# Side-chain changes in a nanobody against Helicobacter LprI

The target, a Helicobacter lysozyme inhibitor LprI N-terminal domain-containing protein: MLDSQKSWLKTREKCESKECLKELLQHRIKELQNYTAHTGNVWLGTYELQQNLYFGWFKIQKCDTNNICEIKYEAILNKSEFNDMHICGEVLMKLEIKNNNKAIAYYDGEEKCRLNLELNKNGILITEQKPKDCYMGCGAGTEISVNSLYRKE

The starting nanobody: QVQLQESGGGLVQAGGSLRLSCAASGRTSDNYAMGWFRQAPGKEREFVAAVFLSSGRTYNADSVKGRFTISRDNAKNTVSLQMNSLKPEDTAVYYCAAVDKNYGTGDQKNYWGQGTQVTVSS

Backbone model:
């Protein structure tokens, strides 16, 4: 995708008329639409984990032609020490799909966090969180469950 | 301030069903969840079920999974707990709970109802 975008931009610079530019843009729009429609995005969907006192879920949606998607996170943690609920959500992040089974989620809020994701046929794994103590604006004690499978619904 | 009012408790035979309701009033935020906890005599309060009011997603404790269903009615600011296949072990005071995330950073407030008694007889 990125290489084809750079190539297209070079071709656009050679257009010398409005008619040339219109045709080039229309063709490019069809190419991008067909690519998205025919490849299908296996990352799209909702993924959840329920483990002990934690319940968390991700929703991956609105993927564009550059393999950038919206990803939302919500979680609840029942703190046994205080017998109360601690909620995290809705955390909005950007997901960059790197290949057919790897992606990186970016949180650029009050702190900057990166989550490494792996896709398999049953769901996603968060294989790494950088920095390790990232709270994603949720406050201390609401942590993503690294190396646990969030199952696709 | 959020105020919570439970209803629907009572006496029921084992194997029976009961539906609890919790009405929330007062100011709420977009990051709002409601749920149920219960406390049996001589035991610590334990989590039963919760719903995220933003997404509508639900979560049940393992001990009640498959038997209890939490649901919400956004129009009435209520959540309900449908309890099926009740067992004597479900006997407890059931508390409605809500959590509201204050605007600004990370602070959260938990709100509790007065509780409603559920008694399951053998």
């Amino acid at each position: 995708m990125l290489d084809s975008q750079k190539s297209w931009l070079k071709t656009r610079e050679k257009c010398e008329s409005k008619e040339c530019l219109k045709e080039l843009l229309q063709h490019r729009i069809k190419e991008l639409q067909n690519y998205t429609a025919h490849t299908g995005n296996v990352w799209l969907g909702t993924y959840e984990l329920q483990q002990n006192l934690y319940f968390g879920w991700f929703k991956i949606q609105k993927c564009d032609t550059n393999n950038i998607c919206e990803i939302k996170y919500e979680a609840i943690l029942n703190k046994s020490e205080f017998n109360d609920m601690h909620i995290c959500g809705e955390v909005l992040m950007k997901l960059e799909i790197k290949n057919n089974n790897k992606a990186i989620a970016y949180y650029d809020g009050e702190e900057k966090c990166r989550l490494n994701l792996e896709l398999n046929k049953n769901g996603i794994l968060i294989t790494e969180q950088k920095p390790k103590d990232c709270y994603m604006g949720c406050g201390a004690g609401t942590e993503i469950s690294v190396n646990s499978l969030y199952r696709k619904e | 301030q959020v105020q919570l009012q439970e209803s629907g408790g009572g006496l029921v035979q084992a194997g029976g069903s009961l539906r609890l309701s919790c009405a929330a009033s007062g100011r709420t935020s977009d990051n709002y969840a409601m749920g149920w906890f219960r406390q049996a005599p001589g035991k610590e309060r334990e989590f039963v079920a919760a719903v995220f009011l933003s997404s509508g997603r639900t979560y049940n404790a393992d001990s009640v999974k498959g038997r209890f269903t939490i649901s919400r009615d956004n129009a009435k600011n209520t959540v309900s707990l449908q309890m099926n296949s009740l067992k004597p072990e479900d006997t407890a005071v059931y508390y409605c709970a809500a959590v509201d995330k204050n605007y600004g950073t990370g602070d959260q407030k938990n709100y509790w109802g007065q509780g409603t008694q559920v008694t399951v007889s053998s």

The site combines a hydrophobic strand surface (target F55, W57, I76, M85, I87), acidic side chains (target E48, E74, E90, E153) and exposed backbone near target I87 and G137. Numbering is sequential along each chain, not by an antibody scheme. All structures and shifts in binding are computed, and none has been checked by experiment. Each step modifies the incumbent, the best design so far.

## 1. Positions 55 and 97

The bottom line on S to L at position 55 and A to P at 97 is poorer predicted binding. In CDR2, L55 lies against target W57 and E90 but lacks the hydroxyl that bonded to target E74. P97 leans further onto target M85, apparently without compensating.

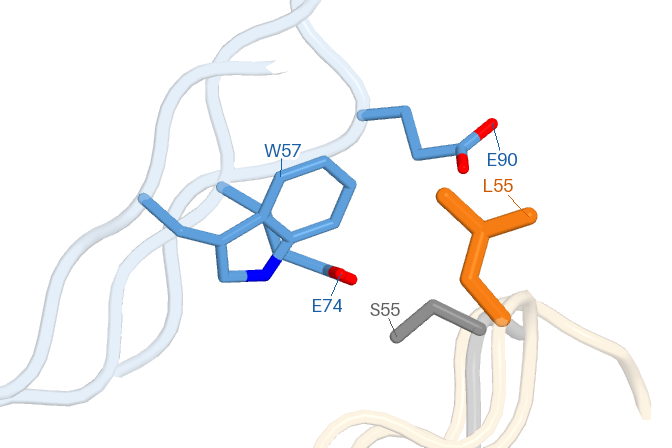
S to L at position 55 beside target W57, E74 and E90, with old side chains gray, new ones orange and target residues blue. In every panel, a dashed line is a polar contact in that particular model; the text counts only contacts that most of the models share.

## 2. Positions 31, 35, 52 and 59

Following N to E at position 31, G to N at 35, F to W at 52 and Y to P at 59, predicted affinity decreases. E31 and N35 gain contact with target I87 and M85, respectively. However, the bulkier W52 trades target F55 and E74 for W57, and P59 leaves target Q50 and F55 for W57. No single change can be blamed.

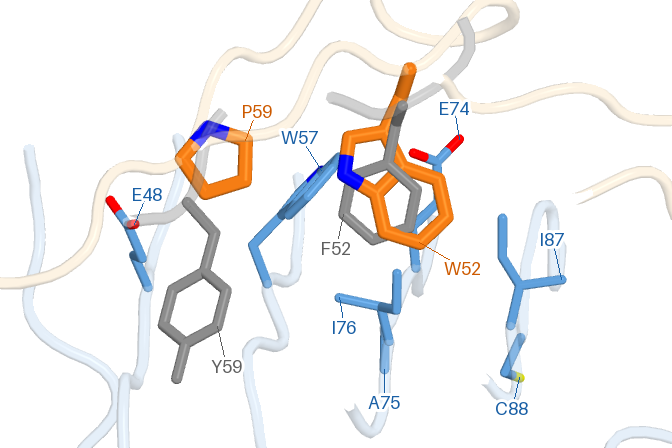
F to W at position 52 and Y to P at 59, near target W57, E74, I76 and I87.

## 3. Positions 52, 97 and 101

Changing F to D at position 52, A to G at 97 and K to S at 101 leaves the modelled hold much looser. No reliable pose emerges. F52 had rested on target F55, I76 and I87 beside E74, a setting likely hostile to a carboxylate. S101 may also be too short to replace lysine's bond to the target G137 backbone.

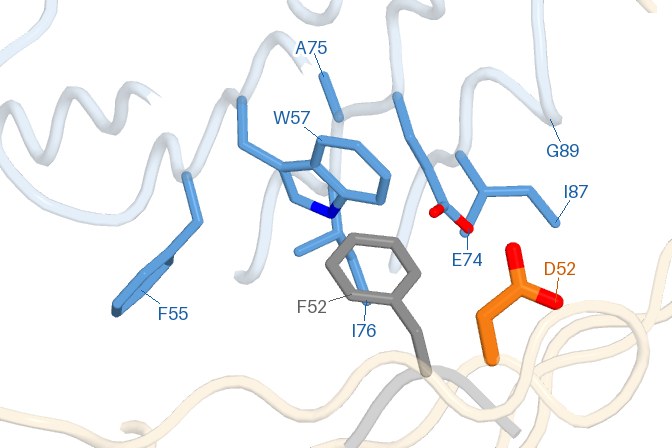
F to D at position 52, among target F55, E74, I76 and I87.

## 4. Positions 59, 101 and 110

Relative to the incumbent, Y to Q at position 59, K to R at 101 and N to D at 110 are predicted to bind better. All three carry forward.

The pose shifts. R101 bonds to the backbone of target E90 and M136 instead of G137, plausibly because its guanidinium can donate in several directions. Q59 lies across target F55, W57 and I76, while D110 exchanges the target M85 backbone for a bond to H86. Framework R45 gains a salt bridge to target D84, although binder R57 loses one to target E48.

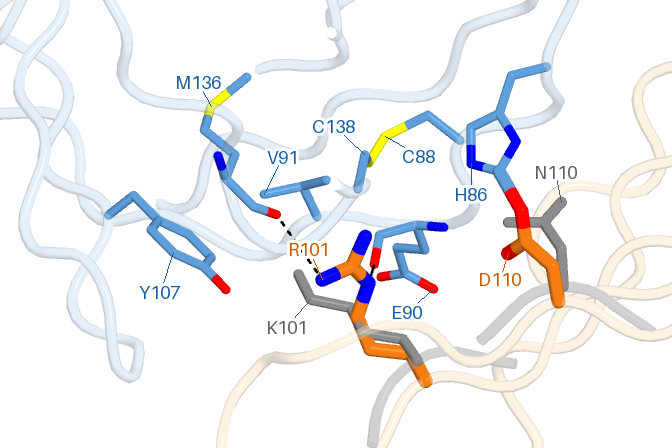
K to R at position 101 and N to D at 110, near target H86, E90 and M136, with the old binder laid onto the new pose.

## 5. Positions 52 and 105

For F to Y at position 52 and T to V at 105, the computed verdict is far poorer binding. The complex cannot be placed with confidence. Tyrosine's hydroxyl may not fit where F52 met target W57, I76 and I87, but the other change also alters a residue that touched target E110.

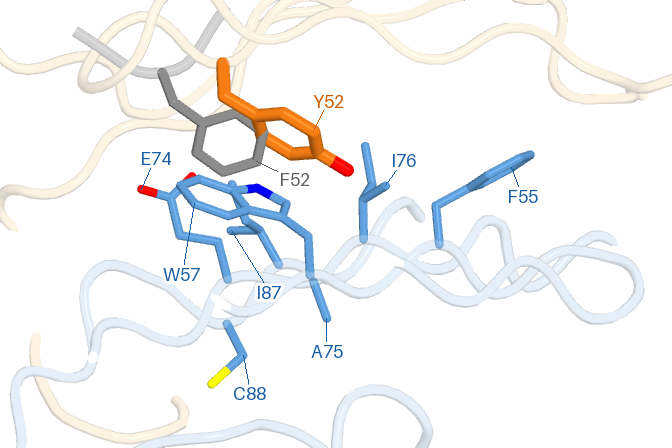
F to Y at position 52, among target W57, E74, I76 and I87.

## 6. Positions 101, 106 and 108

Predicted affinity falls sharply after R to L at position 101, G to N at 106 and Q to N at 108. There is no dependable pose to inspect. All three original CDR3 residues formed hydrogen bonds: R101 to target E90 and M136, G106 to target Y107, and Q108 to target H86, I87, G89 and G137. Leucine cannot supply arginine's side-chain donors, which may contribute.

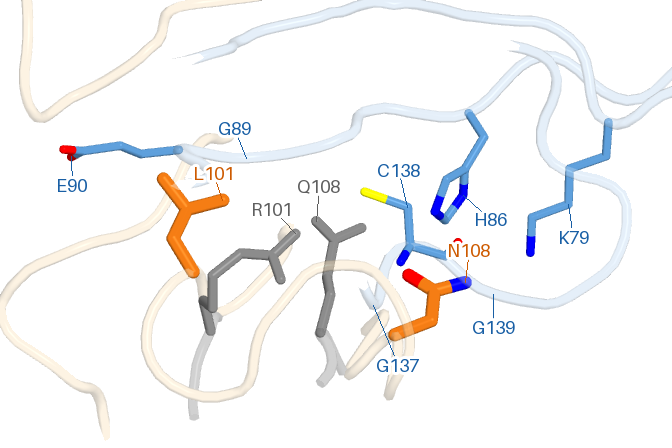
Q to N at position 108 and R to L at 101, near target H86, G89, E90 and G137, laid onto the earlier pose.

## 7. Positions 59 and 110

Q to P at position 59 and D to N at 110 tighten the predicted hold. Both enter the incumbent.

P59 keeps its compact ring against target W57 and I76, giving up F55. The restored N110 rests on target H86 and bonds to the I87 backbone, where an amide can donate as a carboxylate cannot. Binder R45 loses its salt bridge. Proline also appeared in step 2, so its value may depend on its neighbours.

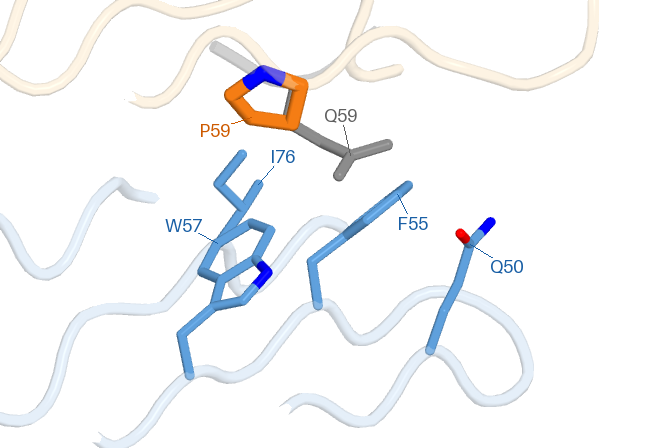
Q to P at position 59, beside target F55, W57 and I76.

## 8. Positions 32, 33, 57 and 101

Against the incumbent, Y to L at position 32, A to Y at 33, R to I at 57 and R to N at 101 are expected to bind far worse. The pose moves, and Y33 gains a bond to target E74. I57 still touches target W57 but forfeits salt bridges to target E74 and E153, a plausible cost. L32 has no lasting contact, and N101, like the arginine in this incumbent, only grazes the target.

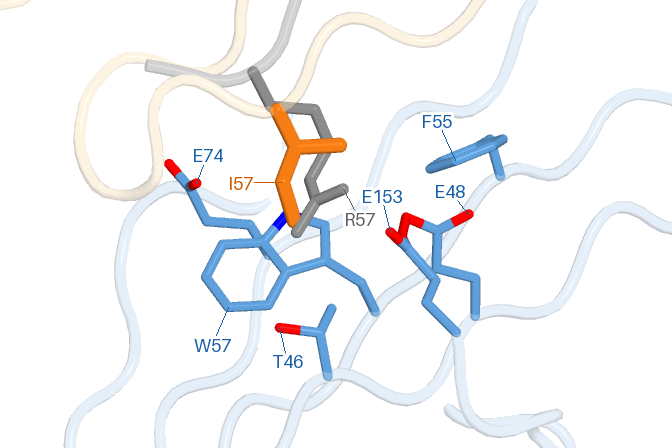
R to I at position 57, near target W57, E74 and E153.

## 9. Positions 101 and 108

The net result of R to H at position 101 and Q to N at 108 is much poorer predicted binding. Q108 had bonded to the backbone of target G89, E90 and G137, whereas N108 here only brushes target M85, I87 and C138. H101 scarcely reaches target G137. Shortening both side chains seems to loosen CDR3.

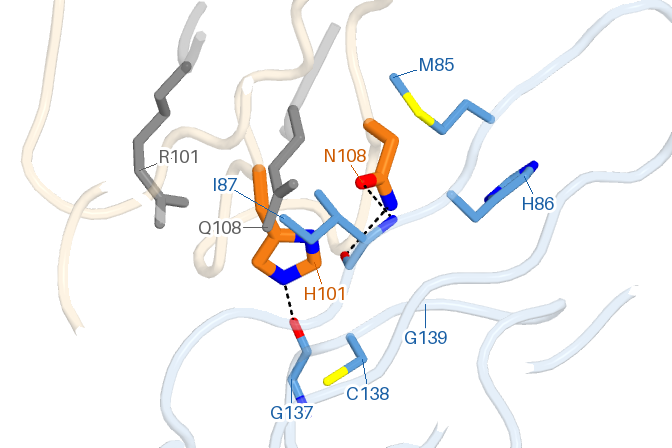
Q to N at position 108 and R to H at 101, near target I87, G137 and C138, with the old binder laid onto the new pose.

## 10. Positions 32, 53, 108 and 109

With Y to F at position 32, L to W at 53, Q to N at 108 and K to T at 109, computed affinity increases. The four are retained.

N108 now bonds to the backbone of target I87 and G89 and lies against C88 and C138. Binder R101 engages target G89, and binder S54 regains target E74. Unlike steps 6 and 9, this step keeps R101, suggesting that asparagine works in its company. F32, W53 and T109 make no persistent target contact, so the contacts cannot explain their share.

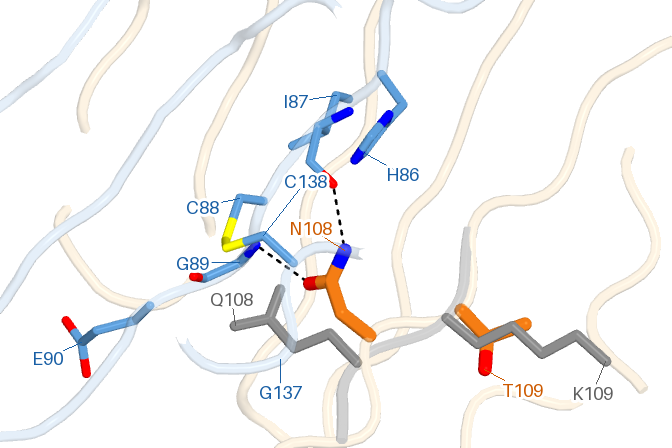
Q to N at position 108 and K to T at 109, near target I87, C88, G89 and C138.

## 11. Positions 31, 52, 54 and 57

N to L at position 31, F to N at 52, S to A at 54 and R to K at 57 greatly loosen the predicted hold. No convincing pose results. The changes remove the central aromatic ring, the N31 amide at target E90 and the S54 hydroxyl between target E74 and E90, and alter the cation facing target E153. Any of these could matter.

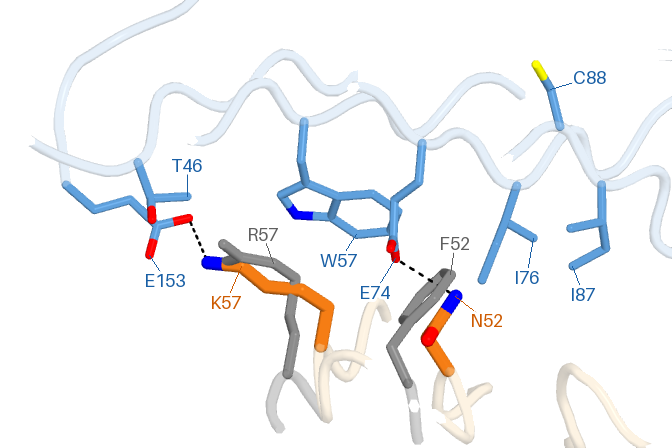
F to N at position 52 and R to K at 57, near target W57, E74, I76 and E153.

## 12. Positions 52 and 101

Compared with the incumbent, F to I at position 52 and R to S at 101 are predicted to bind worse. In a shifted pose, I52 keeps target W57, E74 and I76 but misses I87. S101 touches target I87 but loses arginine's bonds to target E90, M136 and Y107. Both replacements appear to lack reach.

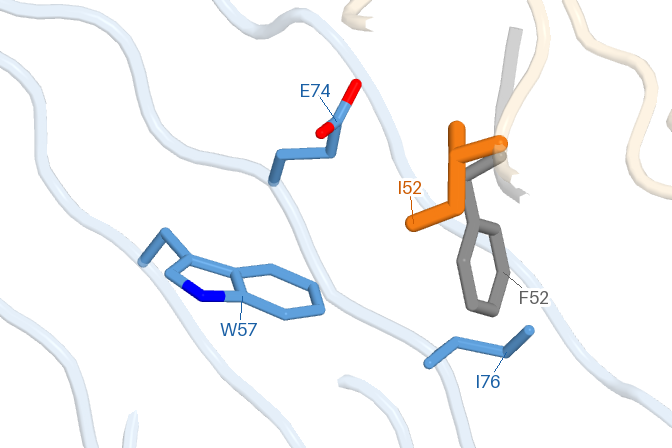
F to I at position 52, beside target W57, E74 and I76, with the old binder laid onto the new pose.

## 13. Positions 33 and 54

The outcome of A to R at position 33 and S to K at 54 is far poorer computed binding. The pose is unresolved. Although acids lie nearby, these long cations may crowd the space where A33 skimmed target I87 and S54 bonded to target E74 and E90.

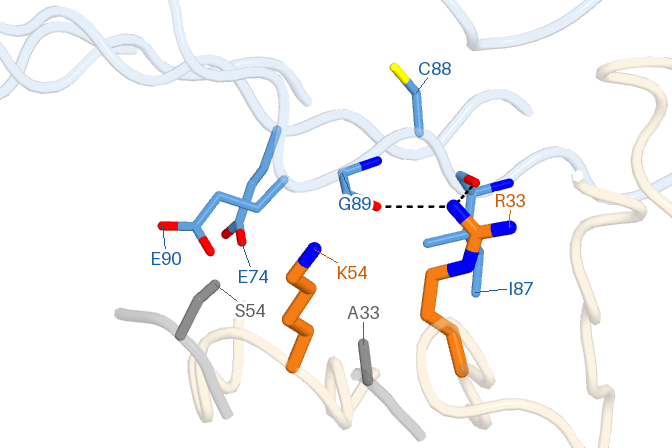
A to R at position 33 and S to K at 54, near target E74, I87 and E90.

## 14. Positions 55, 106, 108 and 110

Expected affinity drops steeply following S to A at position 55, G to Y at 106, N to R at 108 and N to R at 110. As the pose shifts, Y106 bonds to target H86 and R108 pairs with target D84. These gains apparently cannot replace the asparagines' bonds to the target I87 and G89 backbone, or the S55 bond to target E74. R110 finds no stable partner.

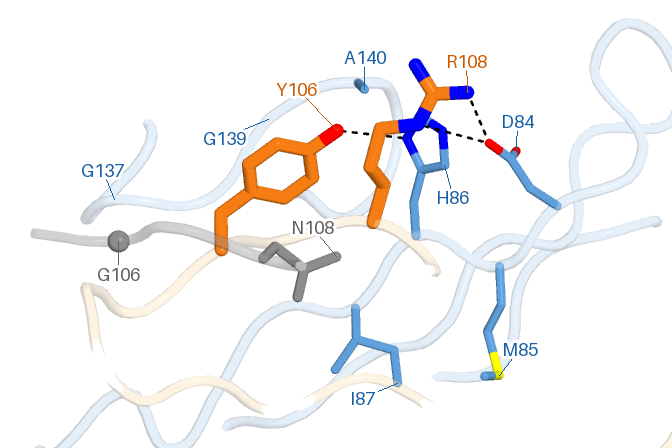
N to R at position 108 and G to Y at 106, near target D84, H86 and I87, with the old binder laid onto the new pose.

## 15. Positions 57 and 110

R to K at position 57 and N to H at 110 leave the modelled hold far looser. K57 keeps target W57 and E153 but swaps E74 for E48. H110 moves from target H86 and the I87 backbone to M85, and binder N108 loses target C138. These modest rearrangements do not fully explain so large a loss.

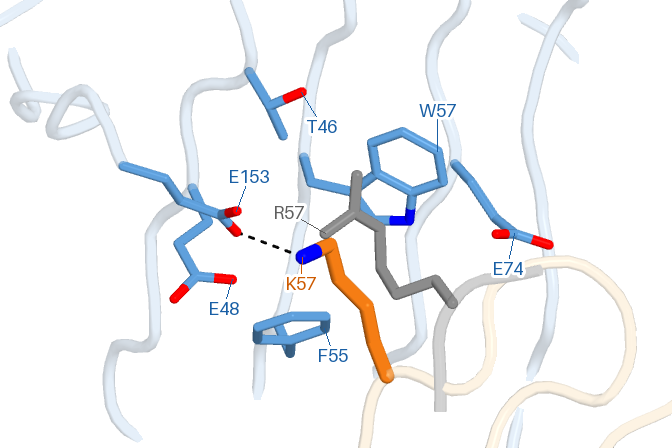
R to K at position 57, near target E48, W57, E74 and E153.

## What the target wants

The best design comes from step 10: QVQLQESGGGLVQAGGSLRLSCAASGRTSDNFAMGWFRQAPGKEREFVAAVFWSSGRTPNADSVKGRFTISRDNAKNTVSLQMNSLKPEDTAVYYCAAVDRNYGTGDNTNYWGQGTQVTVSS

It differs from the start by F32, W53, P59, R101, N108 and T109, and is predicted to bind far better, with a confidently modelled interface.

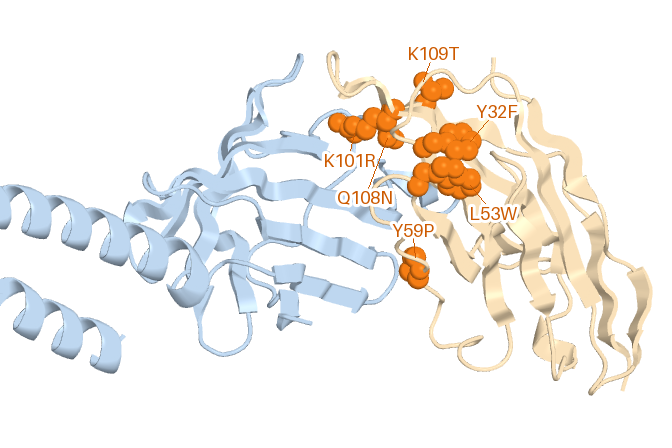
The final complex, with the target pale blue, the binder pale orange and side chains differing from the start as orange spheres.

Since every step combines changes, individual preferences are inferences. The predictions favor a hydrophobic centre, with binder F37, F47, F52, P59 and V99 covering target F55, W57, I76, M85 and I87. Every design replacing F52 fares worse, whether the substitute is larger, smaller or polar.

At the acidic rim, they favor small hydroxyls at binder positions 54 and 55 for target E74, and arginine at 57 for target E74 and E153. In CDR3, they favor arginine at 101, reaching the target E90 and M136 backbone, together with asparagines at 108 and 110 along the target I87 to G89 backbone. They argue against shortening position 101, stripping the serine hydroxyls, or adding long cations at 33, 54, 108 and 110 merely because acids are close.